# Changing a nanobody's interface with YybR

The surface this nanobody covers is a patchwork of helix, strand and loop, where greasy side chains lie among lysines. It belongs to YybR, a putative HTH-type transcriptional regulator from the PVC group.

Target sequence: MQVSVFMTSPKPKVSVMKPESHRSPCPVACTLDLIGDKWTLLVVRDLALGKSHFSEFQKSPEGIATNILSNRLARLLEHGIVEKYPSETIPSREAYRLTKKGKTLKPILKSIFNWGLKYIEGTKPFDEMEQTS

Starting nanobody: QVQLQESGGGSVQAGGSLRLSCVASGSTSGLRLYDWYRQAPGKQRELVAGIYTNGNTNYGDFVKGRFTISRDNAKNTVYLQMDSLKPEDTAVYYCAAEILFGDSSEPDYWGHGTQVTVSS

Folding the sequences together gives this model.
Amino acid sequence: MQVSVFMTSPKPKVSVMKPESHRSPCPVACTLDLIGDKWTLLVVRDLALGKSHFSEFQKSPEGIATNILSNRLARLLEHGIVEKYPSETIPSREAYRLTKKGKTLKPILKSIFNWGLKYIEGTKPFDEMEQTS
Amino acid sequence: QVQLQESGGGSVQAGGSLRLSCVASGSTSGLRLYDWYRQAPGKQRELVAGIYTNGNTNYGDFVKGRFTISRDNAKNTVYLQMDSLKPEDTAVYYCAAEILFGDSSEPDYWGHGTQVTVSS
Repeated sequence: MQVSVFMTSPKPKVSVMKPESHRSPCPVACTLDLIGDKWTLLVVRDLALGKSHFSEFQKSPEGIATNILSNRLARLLEHGIVEKYPSETIPSREAYRLTKKGKTLKPILKSIFNWGLKYIEGTKPFDEMEQTS
Repeated sequence: QVQLQESGGGSVQAGGSLRLSCVASGSTSGLRLYDWYRQAPGKQRELVAGIYTNGNTNYGDFVKGRFTISRDNAKNTVYLQMDSLKPEDTAVYYCAAEILFGDSSEPDYWGHGTQVTVSS
């Protein structure tokens, strides 16, 4: 967002960067490769709201398909953003939660939310969205 | 602007129980998560328990079923029931609260703390 983000090169790593499929070493590009699709940050949003089970993510109003949700949770697990823990409310089911690393995405979500609220017509504050049954 | 006020701390023998309360006041409609943290002398502050407004809870590993967090939405009050207390639970206990998508991974508001002392 700030001009200063783009005025300096990312510092080079001491060793060869080992990207799986990164387009460039730019941190913005690398971040978008991980979370820049339509669904990943919505799953993070739902986790930040306290949702923890697969079925809870499926019920979100954006309508994520089962195979997409499964894929996105797997990617979040792989990158240490999400972790599994035993469900206390549903025996034999696993629950998901944000890791400490995952919680560092909350300021990013806030910026996206605020920008959308300011510039995209028809969006609502989050508490008004929760009033819908 | 949110204010958090803890109460219910005190001294108790090992094996005893205490119930902490935290009353939230001010502009509370944006809060989504209430936490209890504790800090013993010379140690880092650590999460004890958290409760989301949807009722889901989270506990620090050391709790091992001994503490229960709960919430009364009508009173804007969060409770920590602490059972089977041990001397190592001696600490200042802080109520904390988070807005949805705060500016950091840390709580946005903090209470002043209440002392819990557990005698062996």

Every structure and verdict here comes from computed predictions, not measurements. Numbering runs sequentially along each chain, without an antibody scheme.

Initially, the binder's CDR2 loop rests on target Leu49 and Gly50, while CDR3 meets the helix carrying target Leu109, Lys110 and Phe113. Each design is compared with the parent, the best design so far.

## p.Phe101His + p.Asp103Glu

With these swaps, does the binder hold on any differently? Yes, its predicted hold weakens. In the parent, Phe101 lies against target Leu109, Lys110 and Phe113, and Asp103 forms a salt bridge with that lysine. Histidine is more polar and glutamate longer, so either could spoil the fit. No reliable pose emerges, and the parent stays.

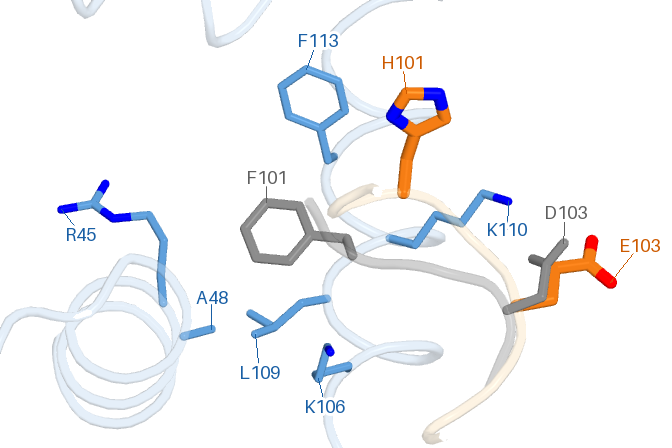
p.Phe101His + p.Asp103Glu on the parent's pose near target Leu109, Lys110 and Phe113, with old side chains gray, new ones orange and target residues blue. Throughout, dashed lines are the polar contacts of just the one model drawn; the text goes by what most predictions agree on, which may be fewer bonds.

## p.Tyr52Met + p.Leu100Met + p.Gly102Pro

What does this trio do to binding? It impairs predicted binding and is dropped. Binder Tyr52 and Leu100 both normally touch target Leu49. Flexible methionines may fit less snugly, or proline may strain CDR3, but the pose is too uncertain to tell.

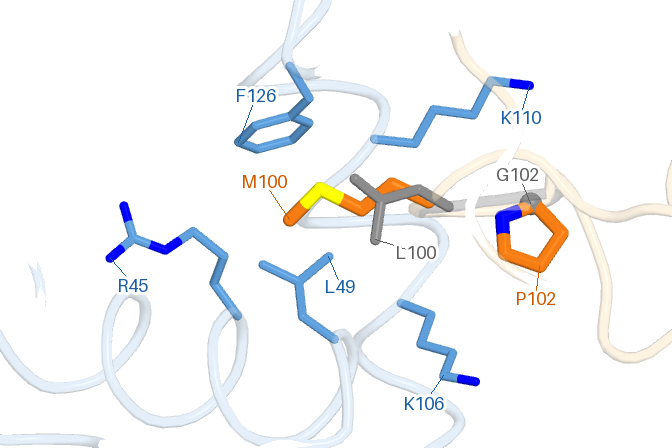
p.Leu100Met + p.Gly102Pro near target Leu49, Lys106 and Phe126.

## p.Ile99Leu

Would p.Ile99Leu help or hurt? Help, the model predicts. In CDR3, Ile99 has no consistent target contact, whereas Leu99 hydrogen-bonds through its backbone to target Lys106. Moving the side chain's branch point may let the loop settle differently. Binder Thr57 also gains a hydrogen bond to target Glu88. This becomes the parent.

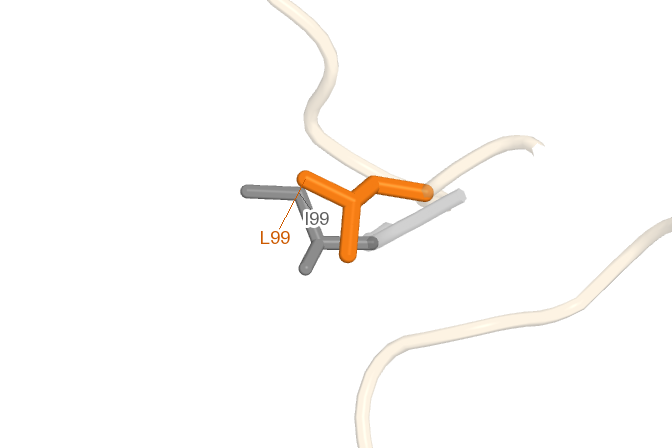
p.Ile99Leu, with no target residue close enough to draw.

## p.Asn56Glu + p.Asn58Trp + p.Tyr59Arg

Do these CDR2 changes alter the grip? Yes, it is predicted to be far stronger. Binder Asn56 hydrogen-bonds to target Ser52 and the Gly50 backbone; the longer glutamate instead reaches target His53, Ser87, Thr89 and the backbone of Glu88 and Thr89.

Where binder Asn58 only grazes target Arg97, tryptophan's broad ring rests against both Arg97 and Tyr85. Binder Arg59 keeps tyrosine's contact with target Glu88, adding a salt bridge and a backbone hydrogen bond. All three carry forward, and none can claim sole credit.

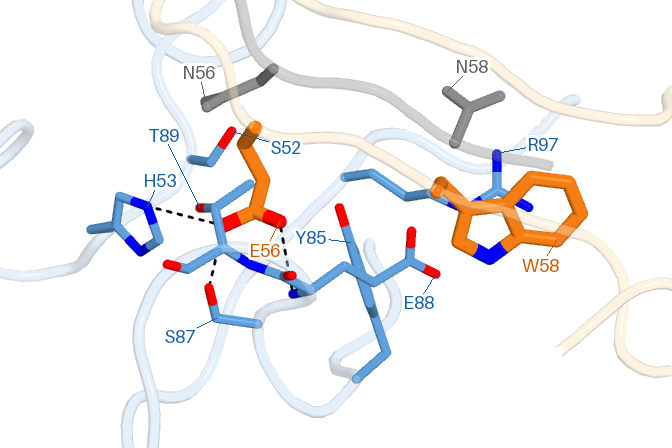
p.Asn56Glu + p.Asn58Trp near target His53, Tyr85, Glu88 and Arg97.

## p.Phe101His + p.Gly102Trp

Briefly, how does this pair affect binding? Predicted binding falls sharply, so the parent stays. With no trustworthy pose, we can only infer that histidine suits the greasy patch under binder Phe101 poorly, or that tryptophan crowds target Lys106 and Pro107, which glycine just brushes.

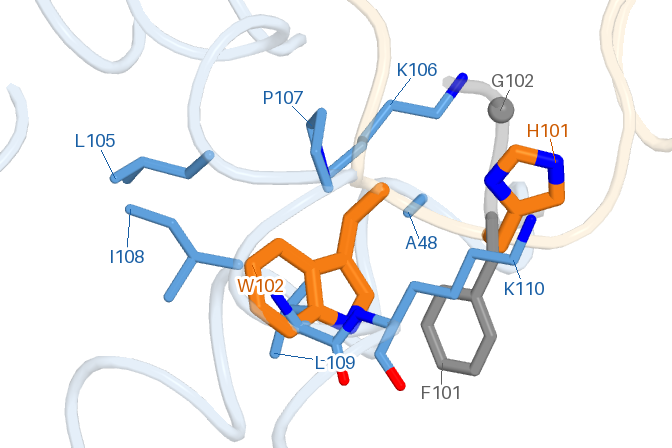
p.Phe101His + p.Gly102Trp on the parent's pose near target Lys106, Pro107 and Leu109.

## p.Phe101Ile

Does p.Phe101Ile help or hurt? It hurts the prediction badly and is discarded, with no dependable pose. Isoleucine is hydrophobic too, which suggests that target Leu109, Lys110 and Phe113 prefer a broad, flat ring.

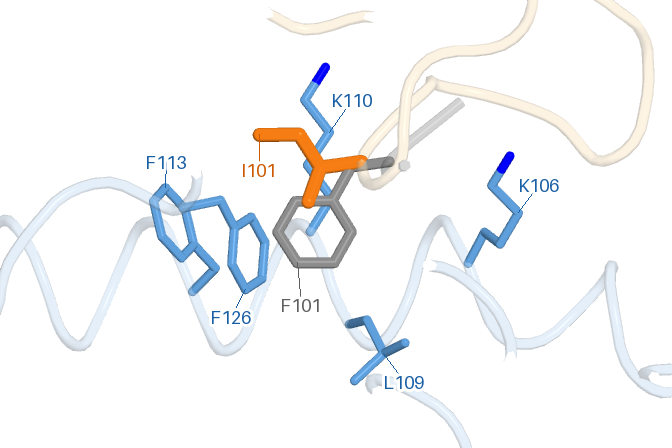
p.Phe101Ile near target Leu109, Lys110 and Phe113.

## p.Gly102Tyr

If we swap in p.Gly102Tyr, does the hold change? Yes, the modelled hold is far weaker, the pose is unresolved, and glycine stays. Although it scarcely meets target Lys106 and Pro107, glycine may supply clearance or backbone freedom that tyrosine cannot.

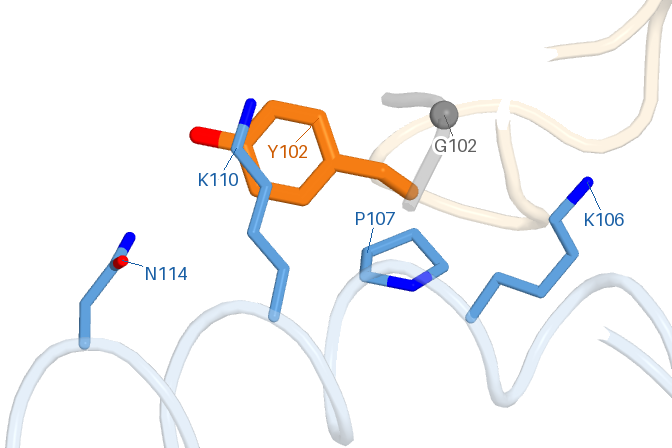
p.Gly102Tyr on the parent's pose near target Lys106 and Pro107.

## p.Trp58Asp + p.Glu106Gln

What happens to binding with this pair? It is predicted to suffer greatly, and neither change is kept. The binder gives up the ring against target Tyr85 and Arg97, plus the charge that pairs with target Lys100. Either loss could explain why no convincing pose appears.

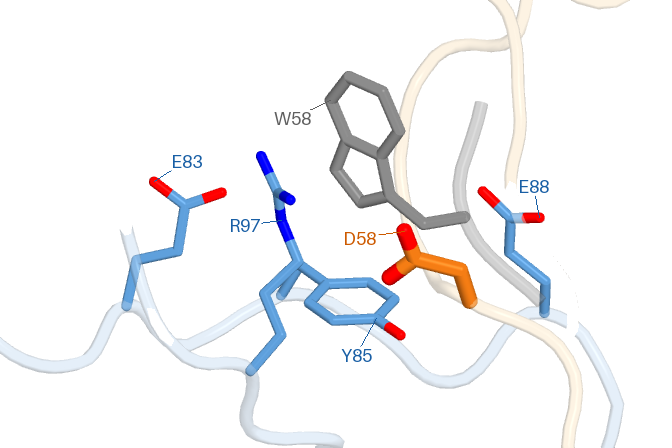
p.Trp58Asp on the parent's pose near target Tyr85 and Arg97.

## p.Gly55Ile + p.Ser104Ile

Would two isoleucines help or hurt? They hurt predicted binding severely and are dropped. Binder Gly55 skims target Thr89, and binder Ser104 skims target Lys103 and Pro107. Branched bulk may not fit at these margins, though the model cannot place this design reliably.

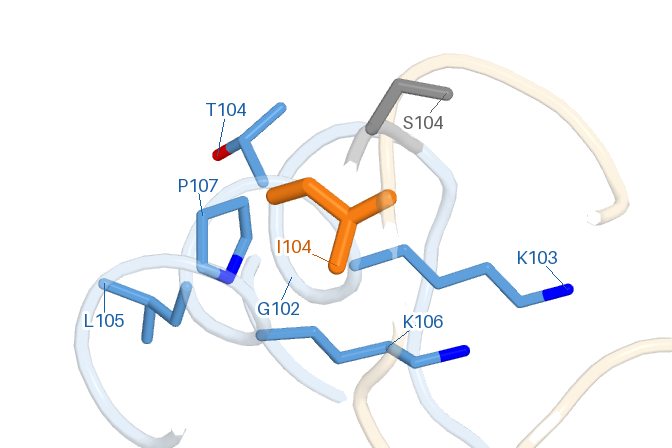
p.Ser104Ile on the parent's pose near target Lys103 and Pro107.

## p.Leu31Ile + p.Phe101Trp

Does this variant hold on differently? Yes, it is predicted to hold better. Binder Trp101 covers target Leu109, Lys110 and Phe113 as phenylalanine does, while position 31 in CDR1 makes no lasting contact either way. The larger ring plausibly buries more surface, but its effect is not isolated. Although binder Glu98 loses its salt bridge to target Lys106, both changes join the parent.

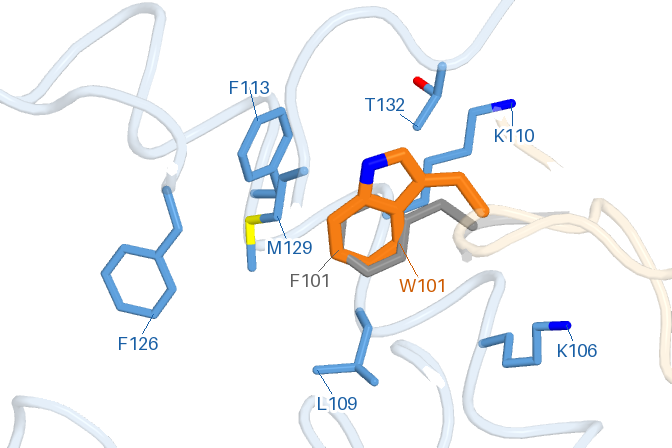
p.Phe101Trp near target Leu109, Lys110 and Phe113.

## p.Asn54His + p.Trp101Val + p.Gly102Met

In short, what do these three do to binding? They greatly impair it in the model, leaving no credible pose, so the parent stands. Binder Asn54's hydrogen bonds to target Gly50, Ser52 and Glu56 are put at risk, the ring at 101 disappears, and position 102 gains bulk. Any could contribute.

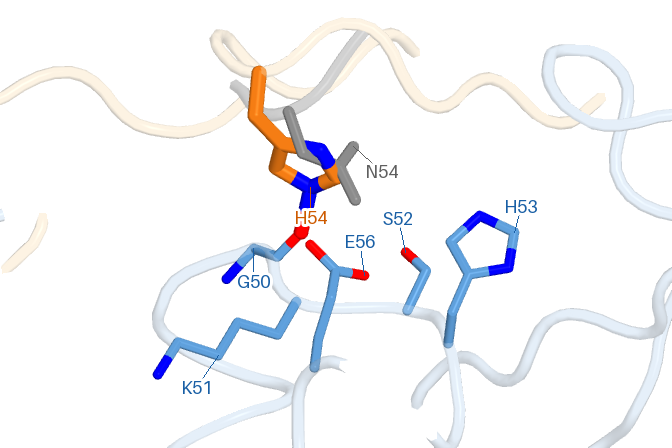
p.Asn54His near target Gly50, Ser52 and Glu56.

## p.Ser27Asn + p.Leu100Tyr

Is this pair a help or a hindrance? A major hindrance, by prediction, and it is set aside. Binder Ser27 has no stable contact, whereas Leu100 nestles against target Ala48, Leu49 and Met129. The larger, more polar tyrosine is the likelier cause, with no firm pose to confirm it.

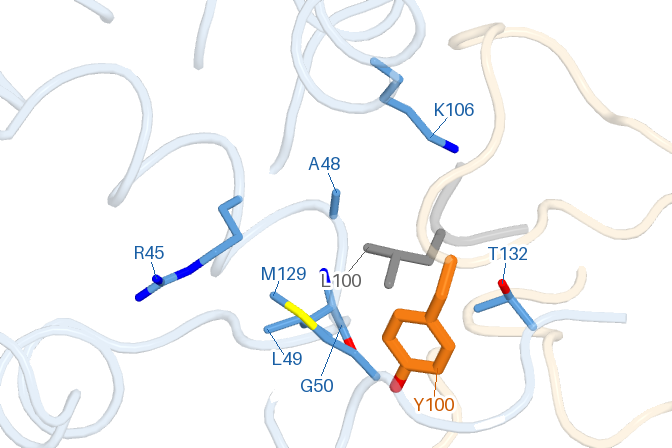
p.Leu100Tyr on the parent's pose near target Ala48, Leu49 and Met129.

## p.Tyr52Leu + p.Thr57Tyr + p.Arg59Ala

Do these swaps change the binder's hold? Yes, the computed hold is much weaker. Binder Tyr57 touches target Glu88 but lacks threonine's hydrogen bonds to it and Tyr85, and binder Ala59 loses arginine's salt bridge. Binder Leu52 only grazes target Gly50, where tyrosine sits closely. The thinner polar network probably matters, and the parent stays.

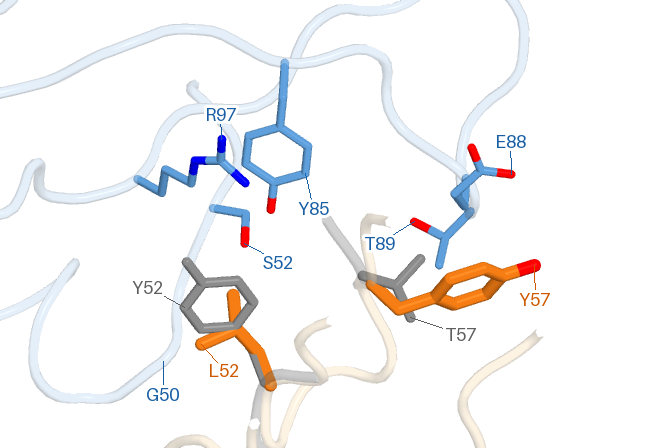
p.Tyr52Leu + p.Thr57Tyr near target Gly50, Tyr85 and Glu88.

## p.Arg32Gln + p.Trp58Asn + p.Trp101Phe

How does binding fare with this trio? Far worse in the prediction, with no settled pose, so none is kept. Binder Arg32 normally contacts target Leu49 and the Glu128 backbone, which shorter glutamine may not reach. The other changes restore starting residues, giving up both tryptophans; blame cannot be apportioned.

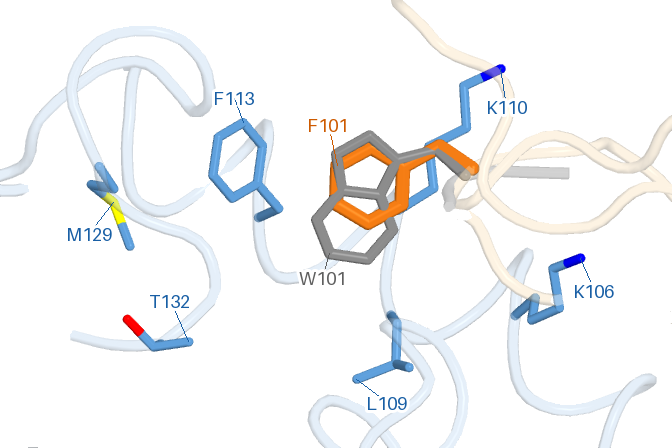
p.Trp101Phe near target Leu109, Lys110 and Phe113.

## p.Thr57Pro

Would p.Thr57Pro help or hurt? It is predicted to hurt a great deal, so threonine stays. Binder Thr57 hydrogen-bonds to target Glu88 and, through its backbone, to target Tyr85. Proline has neither a hydroxyl nor a backbone NH, and both bonds vanish, which likely explains the drop.

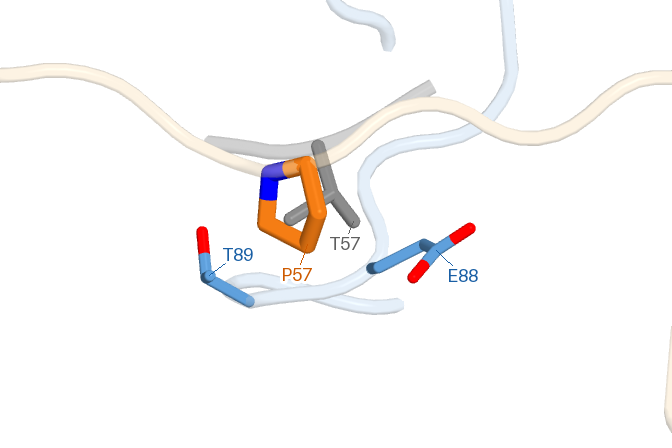
p.Thr57Pro near target Glu88 and Thr89.

## p.Asn54Ser + p.Arg59Lys

With this pair, is the grip any different? Yes, it is expected to be far looser, and the parent remains. Binder Ser54 keeps the hydrogen bond to target Gly50 but loses those to target Ser52 and Glu56. Binder Lys59 retains the salt bridge to target Glu88 without arginine's packing or backbone bond. Preserving polarity and charge seems insufficient.

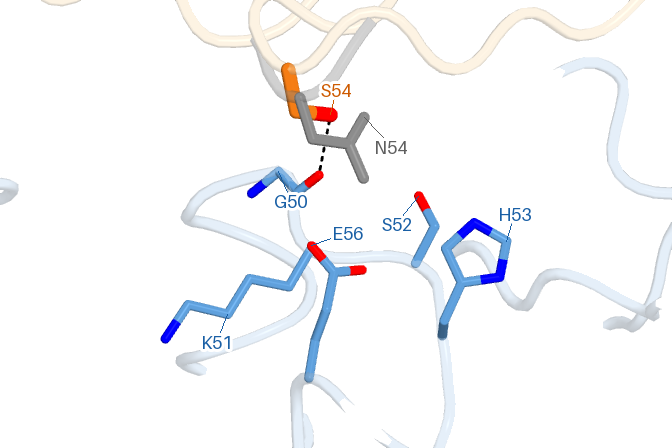
p.Asn54Ser near target Gly50, Ser52 and Glu56.

## What YybR wants from a binder

The best design carries p.Leu31Ile + p.Asn56Glu + p.Asn58Trp + p.Tyr59Arg + p.Ile99Leu + p.Phe101Trp. It is predicted to bind far better than the start, with a confidently modelled interface.

Final sequence: QVQLQESGGGSVQAGGSLRLSCVASGSTSGIRLYDWYRQAPGKQRELVAGIYTNGETWRGDFVKGRFTISRDNAKNTVYLQMDSLKPEDTAVYYCAAELLWGDSSEPDYWGHGTQVTVSS

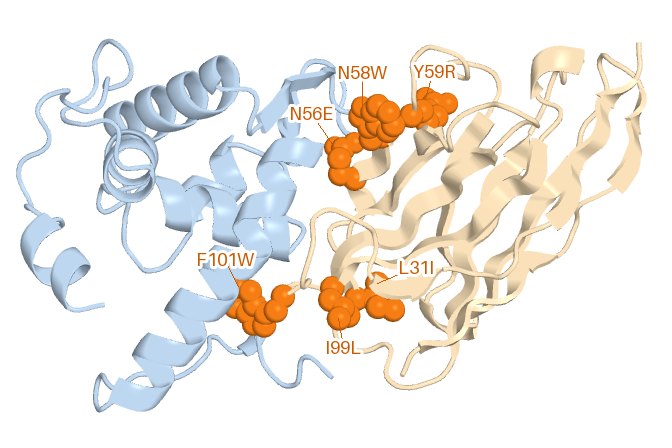
The final complex, with the target pale blue, the binder pale orange and changed side chains as orange spheres.

In CDR2, the predictions favor a precise polar network: binder Asn54 beside target Ser52, binder Glu56 among hydrogen-bond donors, and binder Thr57 and Arg59 on target Glu88. Binder Trp58 adds a broad ring against target Tyr85 and Arg97.

In CDR3, they favor leucines at 99 and 100, a large hydrophobic aromatic at 101 and glycine at 102, with the acidic Glu98, Asp103 and Glu106 facing target lysines.

They disfavor proline at binder position 57, isoleucine at 101 and tyrosine at 102. Combined changes also suggest, less certainly, avoiding bulk at 55, 100 and 104, histidine at 101, and shorter side chains at 54, 58 and 59.